# Side-chain swaps in a nanobody designed against a Rap1a immunity protein domain

The starting design is a 119-residue nanobody, modelled against a largely helical surface of a Rap1a immunity protein domain-containing protein from Mesorhizobium.

Target sequence: MKSFLISLLISTSFATGVHADTDMGRIKFTVAMLADVPILGDTCSVPAEKKAAASAMLYGIIEVHPDFAYIIDEVQAERLARPLTQKQETTYCPVLIRFLDSVLH

Starting nanobody: QVQLQESGGGLVQAGGSLRLSCAASGSNVRLNVMGWYRQAPGKLRELVAAITRSGRIFYADSVKGRFTISRDNAKNTVYLQMNSLKAEDTAVYYCNAFSISETGYPFYWGQGTQVTVSS

Computed backbone of the complex, before any changes:
């Protein structure tokens, strides 16, 4: 179960072609994680104010890097095609919440 | 490097209005998103409103329809028009801005301005 959920997270990162350890890769990974918020924010009980802040950051980044908009499409298409199970949500939602806490300060 | 200076806070009766301003000065850094956060005693700091350079706007649900954010890119200044104020709007309001660079998203904060709404 944990290996499958970790594989989904890794797959999402590799599907966007990002490596979190590079400066540009970190920005692309940030776009990928923020793109989950419209899909999974309510599921993960993200407060409405944090959803708004995440959207402001996402579209602020896309204004500077419009060529990263494809990452939004790929992440959201993947979530539509392969929605998380309840077990996967239990593991992923804390990761999303911790990520939002780290980037929105 | 970048300094944010808030103004316009104060005491106001419920139902009243205030206009906050925040001017950015210092380094020639492009401020991609500017906005306002607030913090009431004993509560976490929360977003109120944000605006991008192109004018895309984001509001917290609790202020939609009552507050209006705007910015003047030439002056590096962001404004918050607060109408129909309620006691629950009482908080310290912080100006916030961030830049987007190849190395990250540096955030800048003002010192805060008190808004107190009396009944």
């Amino acid at each position: 179960m944990k290996s499958f959920l970790i594989s989904l997270l890794i797959s999402t990162s590799f599907a966007t072609g990002v490596h979190a350890d590079t400066d540009m890769g970190r920005i692309k990974f940030t776009v990928a994680m923020l793109a989950d918020v419209p899909i999974l924010g309510d599921t993960c009980s993200v407060p409405a104010e944090k959803k708004a802040a995440a959207s402001a950051m996402l579209y602020g980044i896309i204004e500077v890097h419009p060529d990263f908009a494809y990452i939004i499409d790929e992440v959201q298409a993947e979530r539509l095609a392969r929605p998380l199970t309840q077990k996967q949500e239990t593991t992923y939602c804390p990761v999303l919440i911790r990520f939002l806490d780290s980037v929105l300060h | 490097q970048v300094q944010l200076q808030e103004s316009g806070g104060g005491l106001v009766q419920a139902g009243g209005s205030l206009r906050l301003s925040c001017a950015a000065s210092g380094s020639n850094v492009r401020l991609n998103v500017m906005g306002w956060y607030r913090q009431a005693p004993g509560k976490l700091r929360e977003l109120v409103a944000a605006i991008t350079r192109s004018g895309r706007i984001f509001y917290a649900d609790s202020v939609k329809g009552r507050f209006t954010i705007s910015r003047d890119n030439a002056k590096n200044t962001v404004y918050l028009q607060m109408n129909s104020l309620k006691a629950e709007d009482t908080a310290v309001y912080y100006c916030n801005a961030f830049s987007i660079s190849e190395t990250g998203y540096p955030f800048y904060w003002g010192q805060g301005t008190q808004v107190t709404v009396s009944s």

Residues are numbered sequentially along each chain, not by an antibody scheme. All structures and binding outcomes here are computational predictions, and none has been measured.

The binder's CDR2 lies along one target helix: Thr52 and Ser54 hydrogen-bond to target Glu63, while Arg56 and Phe58 rest against target Tyr59. CDR3 covers a mostly nonpolar patch including target Ile27, Met57, Ile61 and Val64, and reaches the target's C-terminus. In the framework, Leu47 meets target Ala52 and Ala53, and Glu46 sits near the like-charged target Glu49.

Each variant is built on, and compared with, the best design so far, called the incumbent. Swaps always refer to binder residues.

## Ile100→Phe

Ile100, in CDR3, packs against target Gly60, Ile61 and Val64. Carrying phenylalanine here, the binder is predicted to bind less well than the incumbent. No reliable pose emerges, perhaps because a rigid ring cannot fit so close to the helix.

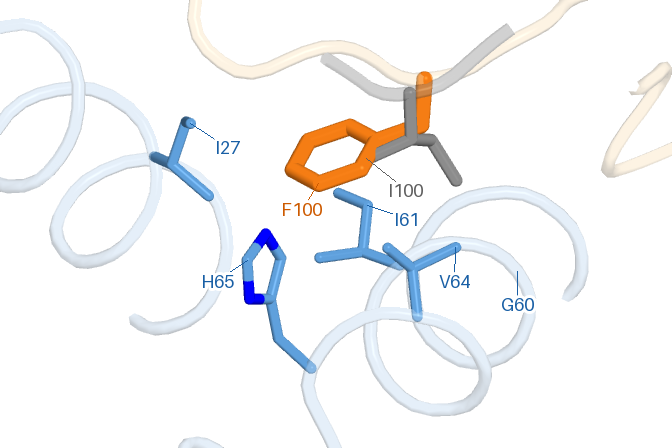
Ile100→Phe near target Gly60, Ile61 and Val64, with the old side chain gray, the new one orange and target residues blue. Each close-up shows one of several predicted models, with close polar atoms joined by dashes; only those that persist from model to model count as bonds in the text.

## Ile100→Val

This swap trims one carbon from the isoleucine that touches target Gly60, Ile61 and Val64. In the modelled complex, the variant binds more favorably, and it becomes the incumbent. Val100 keeps target Ile61 and Val64 but loses Gly60. The site probably has little room, so a shorter branched side chain sits more easily.

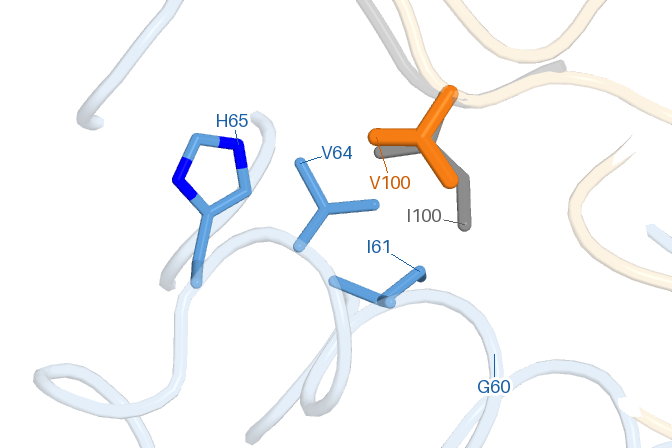
Ile100→Val beside target Gly60, Ile61, Val64 and His65.

## Arg56→Tyr, Phe58→Asn and Val100→Met

In CDR2, Arg56 touches target Tyr59, and Phe58 covers target Ser55, Ala56 and Tyr59; in CDR3, Val100 meets target Ile61 and Val64. Together, the three swaps push predicted binding sharply downward. The complex has no dependable pose, and this variant alone cannot show which swap is responsible.

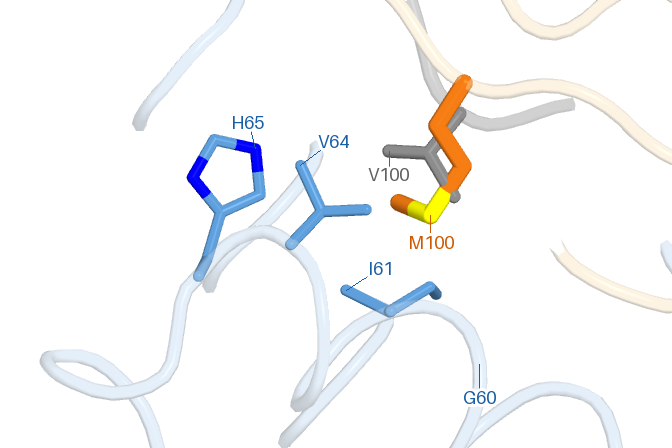
Val100→Met near target Gly60, Ile61 and Val64, with the variant laid onto the earlier design's pose.

## Val100→Met

Here methionine alone replaces the valine lying against target Ile61 and Val64. The swap leaves the computed hold on the target far looser than the incumbent's, with no trustworthy pose. It could therefore account for the preceding loss by itself. Methionine, like phenylalanine, reaches farther than valine or isoleucine, which suggests that being nonpolar is not enough without being compact.

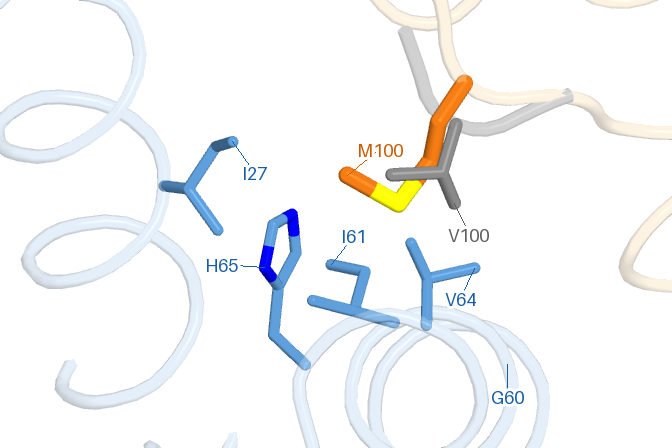
Val100→Met with target Ile27, Gly60, Ile61 and Val64.

## Phe58→Tyr

This swap adds a hydroxyl to the CDR2 ring that covers target Ser55, Ala56 and Tyr59. Put simply, the binder is expected to stick much less tightly. Its placement becomes uncertain; possibly the hydroxyl finds neither space nor a hydrogen-bond partner against the helix.

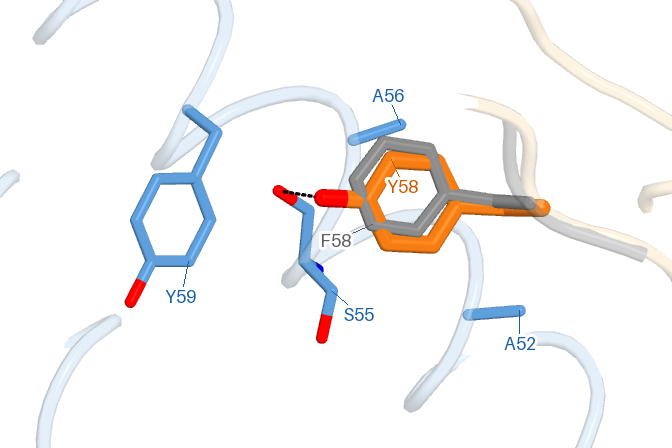
Phe58→Tyr beside target Ala52, Ser55, Ala56 and Tyr59.

## Arg56→Tyr

Arg56, in CDR2, lies against the ring of target Tyr59. With tyrosine in its place, the binder is greatly impaired in predicted binding, and no firm pose is found. Arginine's flexible, positive side chain may suit an aromatic ring near the acidic target Glu63 in a way that a second ring does not.

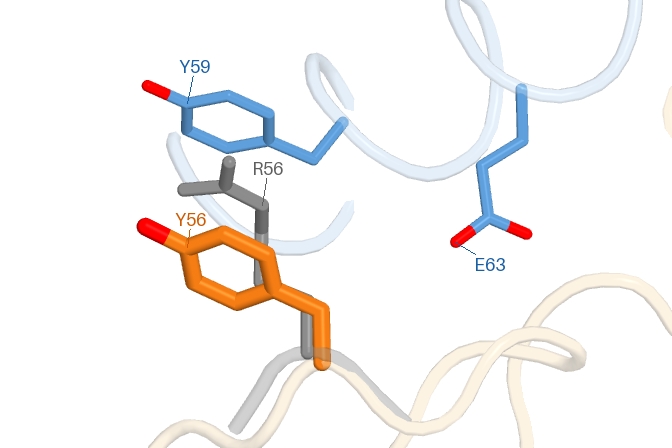
Arg56→Tyr near target Tyr59 and Glu63.

## Asn32→Arg

Asn32, in CDR1, touches target Val64. In the model, the arginine variant binds far less favorably than the incumbent. There is no credible pose to inspect, but a long, charged side chain is plausibly hard to accommodate beside that valine.

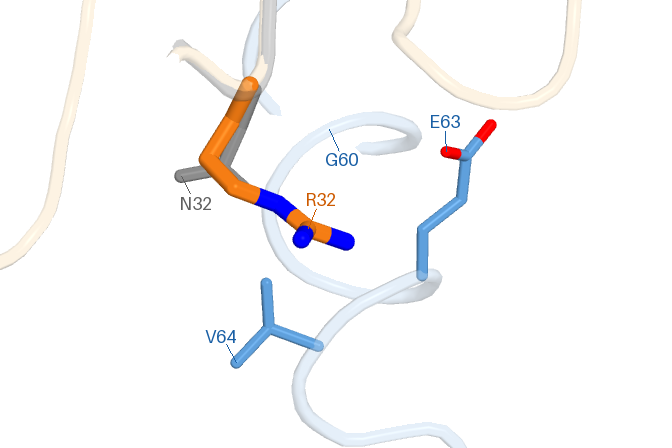
Asn32→Arg near target Gly60, Glu63 and Val64, with the variant laid onto the earlier design's pose.

## Tyr105→Leu

The binder's Tyr105, in CDR3, packs against target Ile27, Thr30 and Met57 and hydrogen-bonds to Thr30. Leucine pushes predicted binding strongly upward, giving a new incumbent. Leu105 contacts target Met57 and Ile61, and the hydrogen bond is gone. Removing the bulky ring may let the loop settle better, outweighing the lost bond.

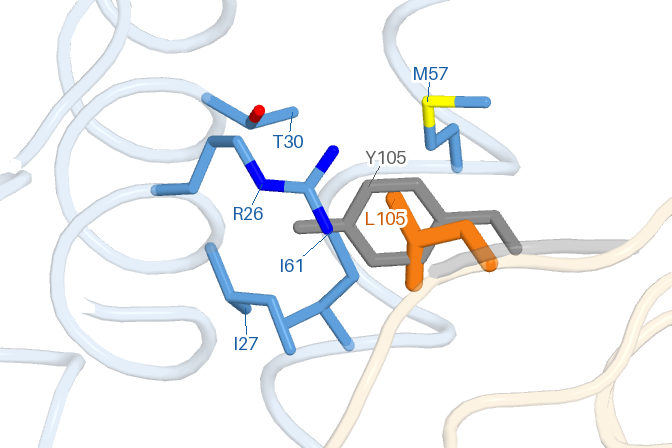
Tyr105→Leu among target Ile27, Thr30, Met57 and Ile61.

## Val33→Phe

Val33, in CDR1, only grazes target Ala56 and Gly60. Phenylalanine leaves the modelled hold much looser, and the binder has no well-defined pose. These small target residues probably let the nanobody approach so closely that there is no space for a ring.

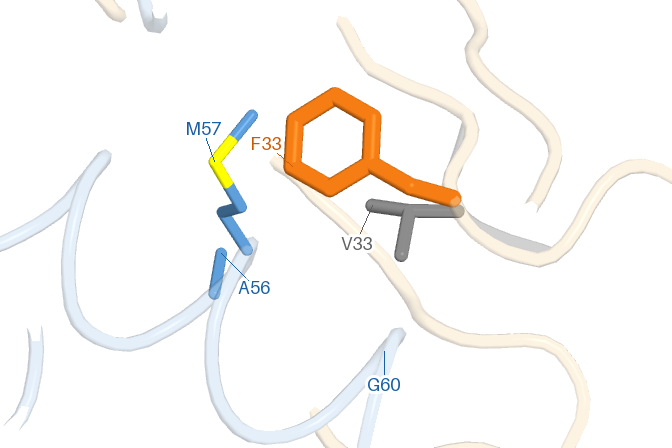
Val33→Phe facing target Ala56, Met57 and Gly60.

## Arg53→Lys, Phe98→Trp and Phe107→Pro

Arg53, in CDR2, brushes target Glu63. In CDR3, Phe98 contacts target Met57, and Phe107 contacts target Met57 and His105. With all three swaps, the binder is predicted to stick less tightly than the incumbent.

Lys53 makes a backbone hydrogen bond to target Glu63, Trp98 adds target Ile61, and Pro107 lies on target Leu104 and His105. The binder's Thr103 gains target Ile27 and Thr30, while its Leu105 loses Ile61. Tryptophan may be displacing the leucine, but no swap is isolated, and the contacts do not clearly explain the decline.

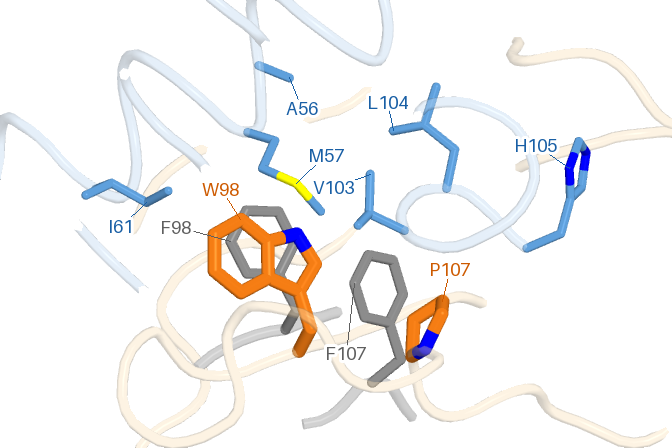
Phe107→Pro and Phe98→Trp with target Met57, Ile61, Leu104 and His105.

## Phe107→His

Phe107 sits against target Met57 and the terminal His105. Carrying histidine instead, the binder is essentially unchanged in predicted binding, and the incumbent stays. His107 keeps target His105, gives up Met57 and hydrogen-bonds to the backbone of target Val103. The polar bond may roughly repay the lost packing.

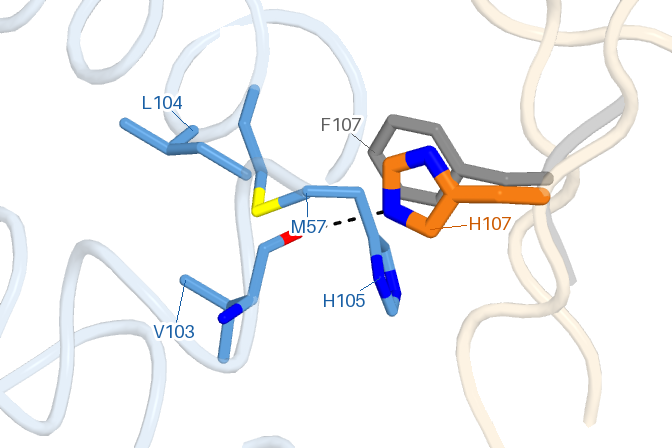
Phe107→His near target Met57, Val103, Leu104 and His105.

## Ser101→Thr, Thr103→Ala and Phe107→His

Within CDR3, Ser101 grazes target Ile27, Thr103 makes a backbone hydrogen bond with target Arg26, and Phe107 touches target Met57 and His105. The modelled variant binds about as favorably as the incumbent and is not kept.

Thr101 still only grazes target Ile27, and Ala103 just reaches target Asp23 and Arg26. The binder's His107 and Trp109 hydrogen-bond to the backbones of target Val103 and His105, respectively. Either the loop tip is tolerant, or gains and losses cancel.

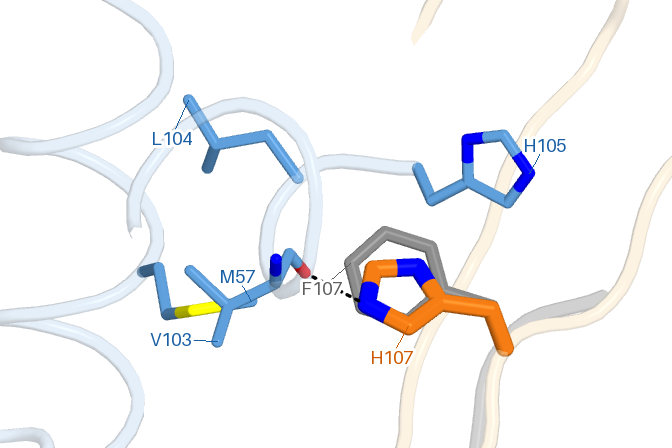
Phe107→His beside target Met57, Val103 and His105.

## Asn32→Asp, Arg53→Tyr and Phe107→His

In the incumbent, Asn32 lightly touches target Val64, Arg53 lightly touches target Glu63, and Phe107 packs on target Met57 and His105. The combination moves predicted binding upward, and all three swaps are carried forward.

Asp32 rests more fully on target Val64, Tyr53 stays marginal to target Glu63, and His107 contacts target His105 and bonds to the Val103 backbone. Since His107 alone was neutral, the gain may involve position 32 or 53, but neither swap is tested separately.

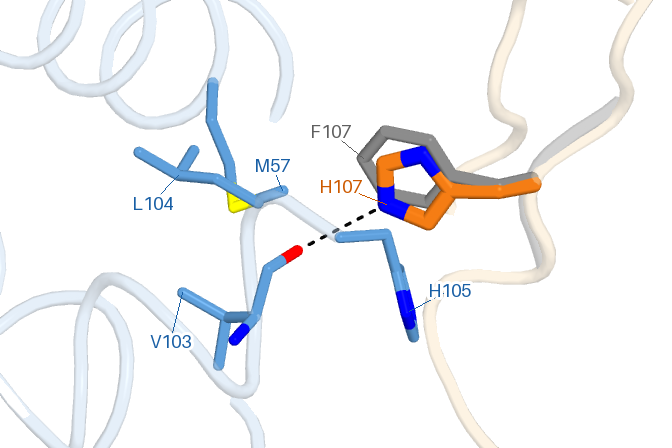
Phe107→His with target Val103, Leu104 and His105.

## Asp32→Phe

Asp32 packs against target Val64. Phenylalanine leaves the predicted hold far looser than the incumbent's. The pose shifts, bringing Phe32 onto target Ala69 and Ile72, while the binder's Glu46 loses target Glu49 and its Thr103 loses target Asp23. Together with the arginine result, this suggests that the original pose needs a small residue here.

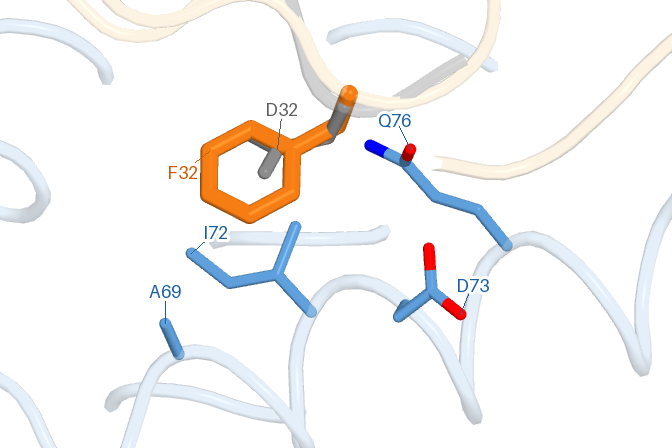
Asp32→Phe near target Ala69, Ile72, Asp73 and Gln76, with the old binder laid onto the new pose.

## Leu105→Gln

The binder's Leu105 now rests on target Ile61. With glutamine, the binder is expected to stick about as well as before, so leucine is retained. Gln105 packs on target Ile27 and hydrogen-bonds to target Asp23, as does the backbone of binder Gly104. The binder's Val33 and Phe98 gain packing on target Ala56 and Ile61, respectively. Because a polar residue serves equally well, leucine's advantage over tyrosine probably reflects size or shape more than hydrophobicity.

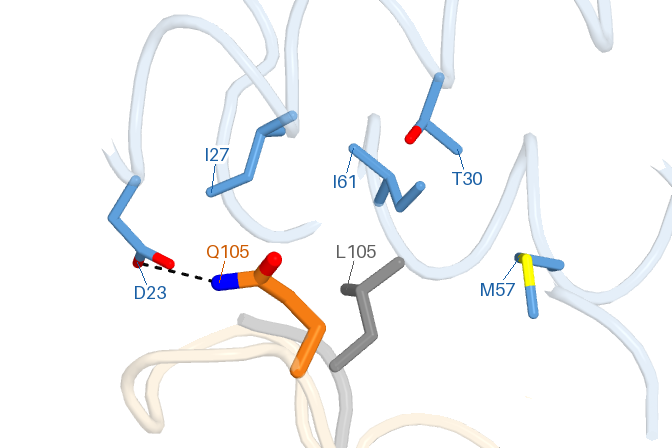
Leu105→Gln among target Asp23, Ile27, Met57 and Ile61.

## Val33→Ser

Val33 again makes only light contact with target Ala56 and Gly60. Carrying serine, the binder is severely impaired in computed binding. Ser33 has no persistent target contact, and the binder's His107 loses its bond to target Val103. With both a larger and a smaller, polar replacement faring badly, valine may be a close-fitting spacer or a support for neighboring loops.

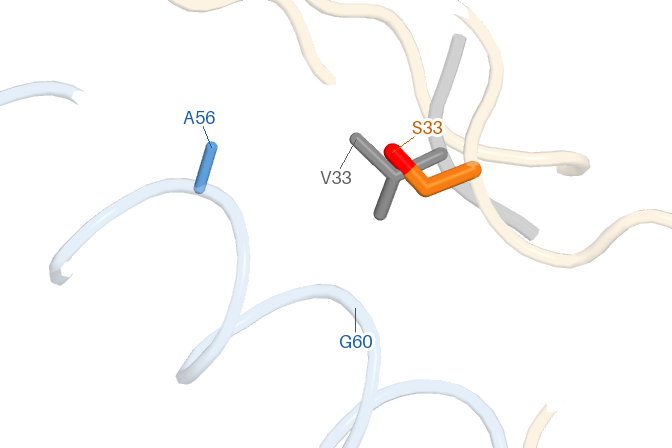
Val33→Ser opposite target Ala56 and Gly60.

## Glu102→Asn

Glu102, at the CDR3 tip, skims target Asp23, Met24 and Ile27. In the model, the asparagine variant binds about as favorably as the incumbent, which stays. Asn102 packs on target Met24, but neither this contact nor the removal of a charge appears to matter much at this edge.

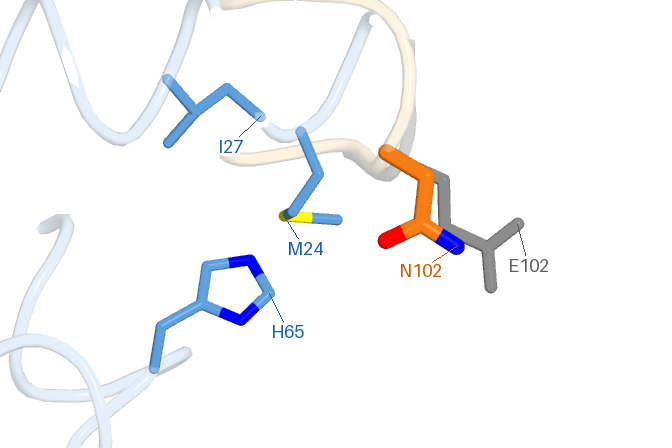
Glu102→Asn near target Met24, Ile27 and His65.

## Phe98→Pro

Phe98, at the base of CDR3, packs against target Met57. Proline drives predicted binding steeply downward, leaving no convincing pose. It removes the aromatic surface and also constrains the backbone, and either could unsettle the loop.

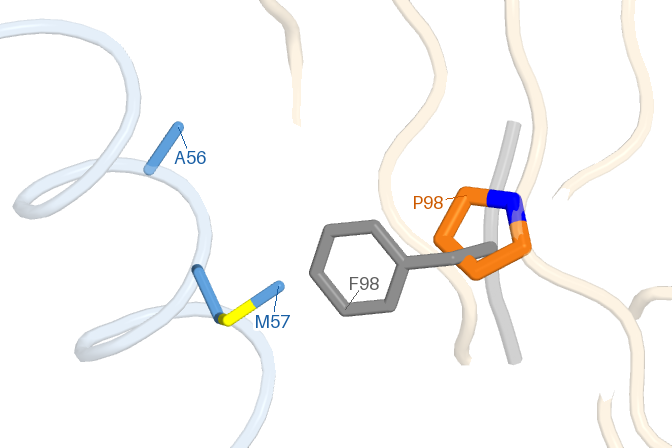
Phe98→Pro near target Ala56 and Met57, with the variant laid onto the earlier design's pose.

## The final design

The best design overall carries Asn32→Asp, Arg53→Tyr, Ile100→Val, Tyr105→Leu and Phe107→His. It is predicted to bind far better than the start, with a confidently modelled interface.

Final nanobody: QVQLQESGGGLVQAGGSLRLSCAASGSNVRLDVMGWYRQAPGKLRELVAAITYSGRIFYADSVKGRFTISRDNAKNTVYLQMNSLKAEDTAVYYCNAFSVSETGLPHYWGQGTQVTVSS

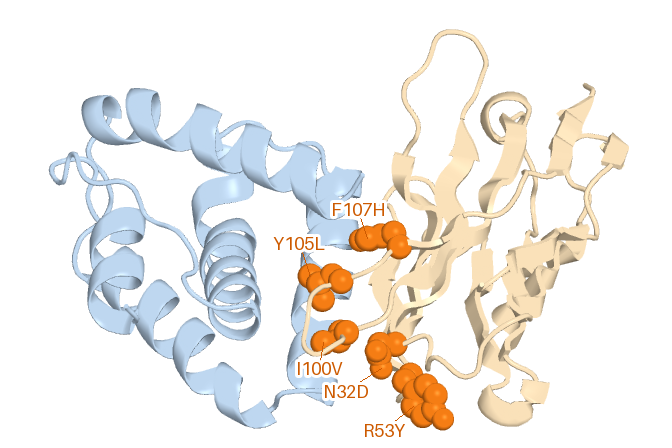
The whole final complex, with the target pale blue, the binder pale orange and side chains that differ from the start as orange spheres.

## What the target wants from a binder

The predictions favor a close fit along the target helix bearing Ala56, Met57, Gly60, Ile61 and Val64. On the binder, this means compact valines at 33 and 100, a small residue such as aspartate or asparagine at 32, and phenylalanine at 98. Position 105 does better with a medium-sized side chain, leucine or glutamine, than with tyrosine.

In CDR2, the models favor keeping Arg56 and Phe58 against target Tyr59. The binder's Thr52 and Ser54 hydrogen-bond to target Glu63 in both the starting and final designs, though neither is varied. Binder positions 101 to 103 appear more forgiving, and 107 accepts phenylalanine or histidine beside the target's C-terminus.

The predictions argue against long or bulky side chains at binder positions 32, 33 and 100, serine at 33, tyrosine at 56 or 58, and proline at 98. On this surface, fitting the available space seems to count for more than adding contacts.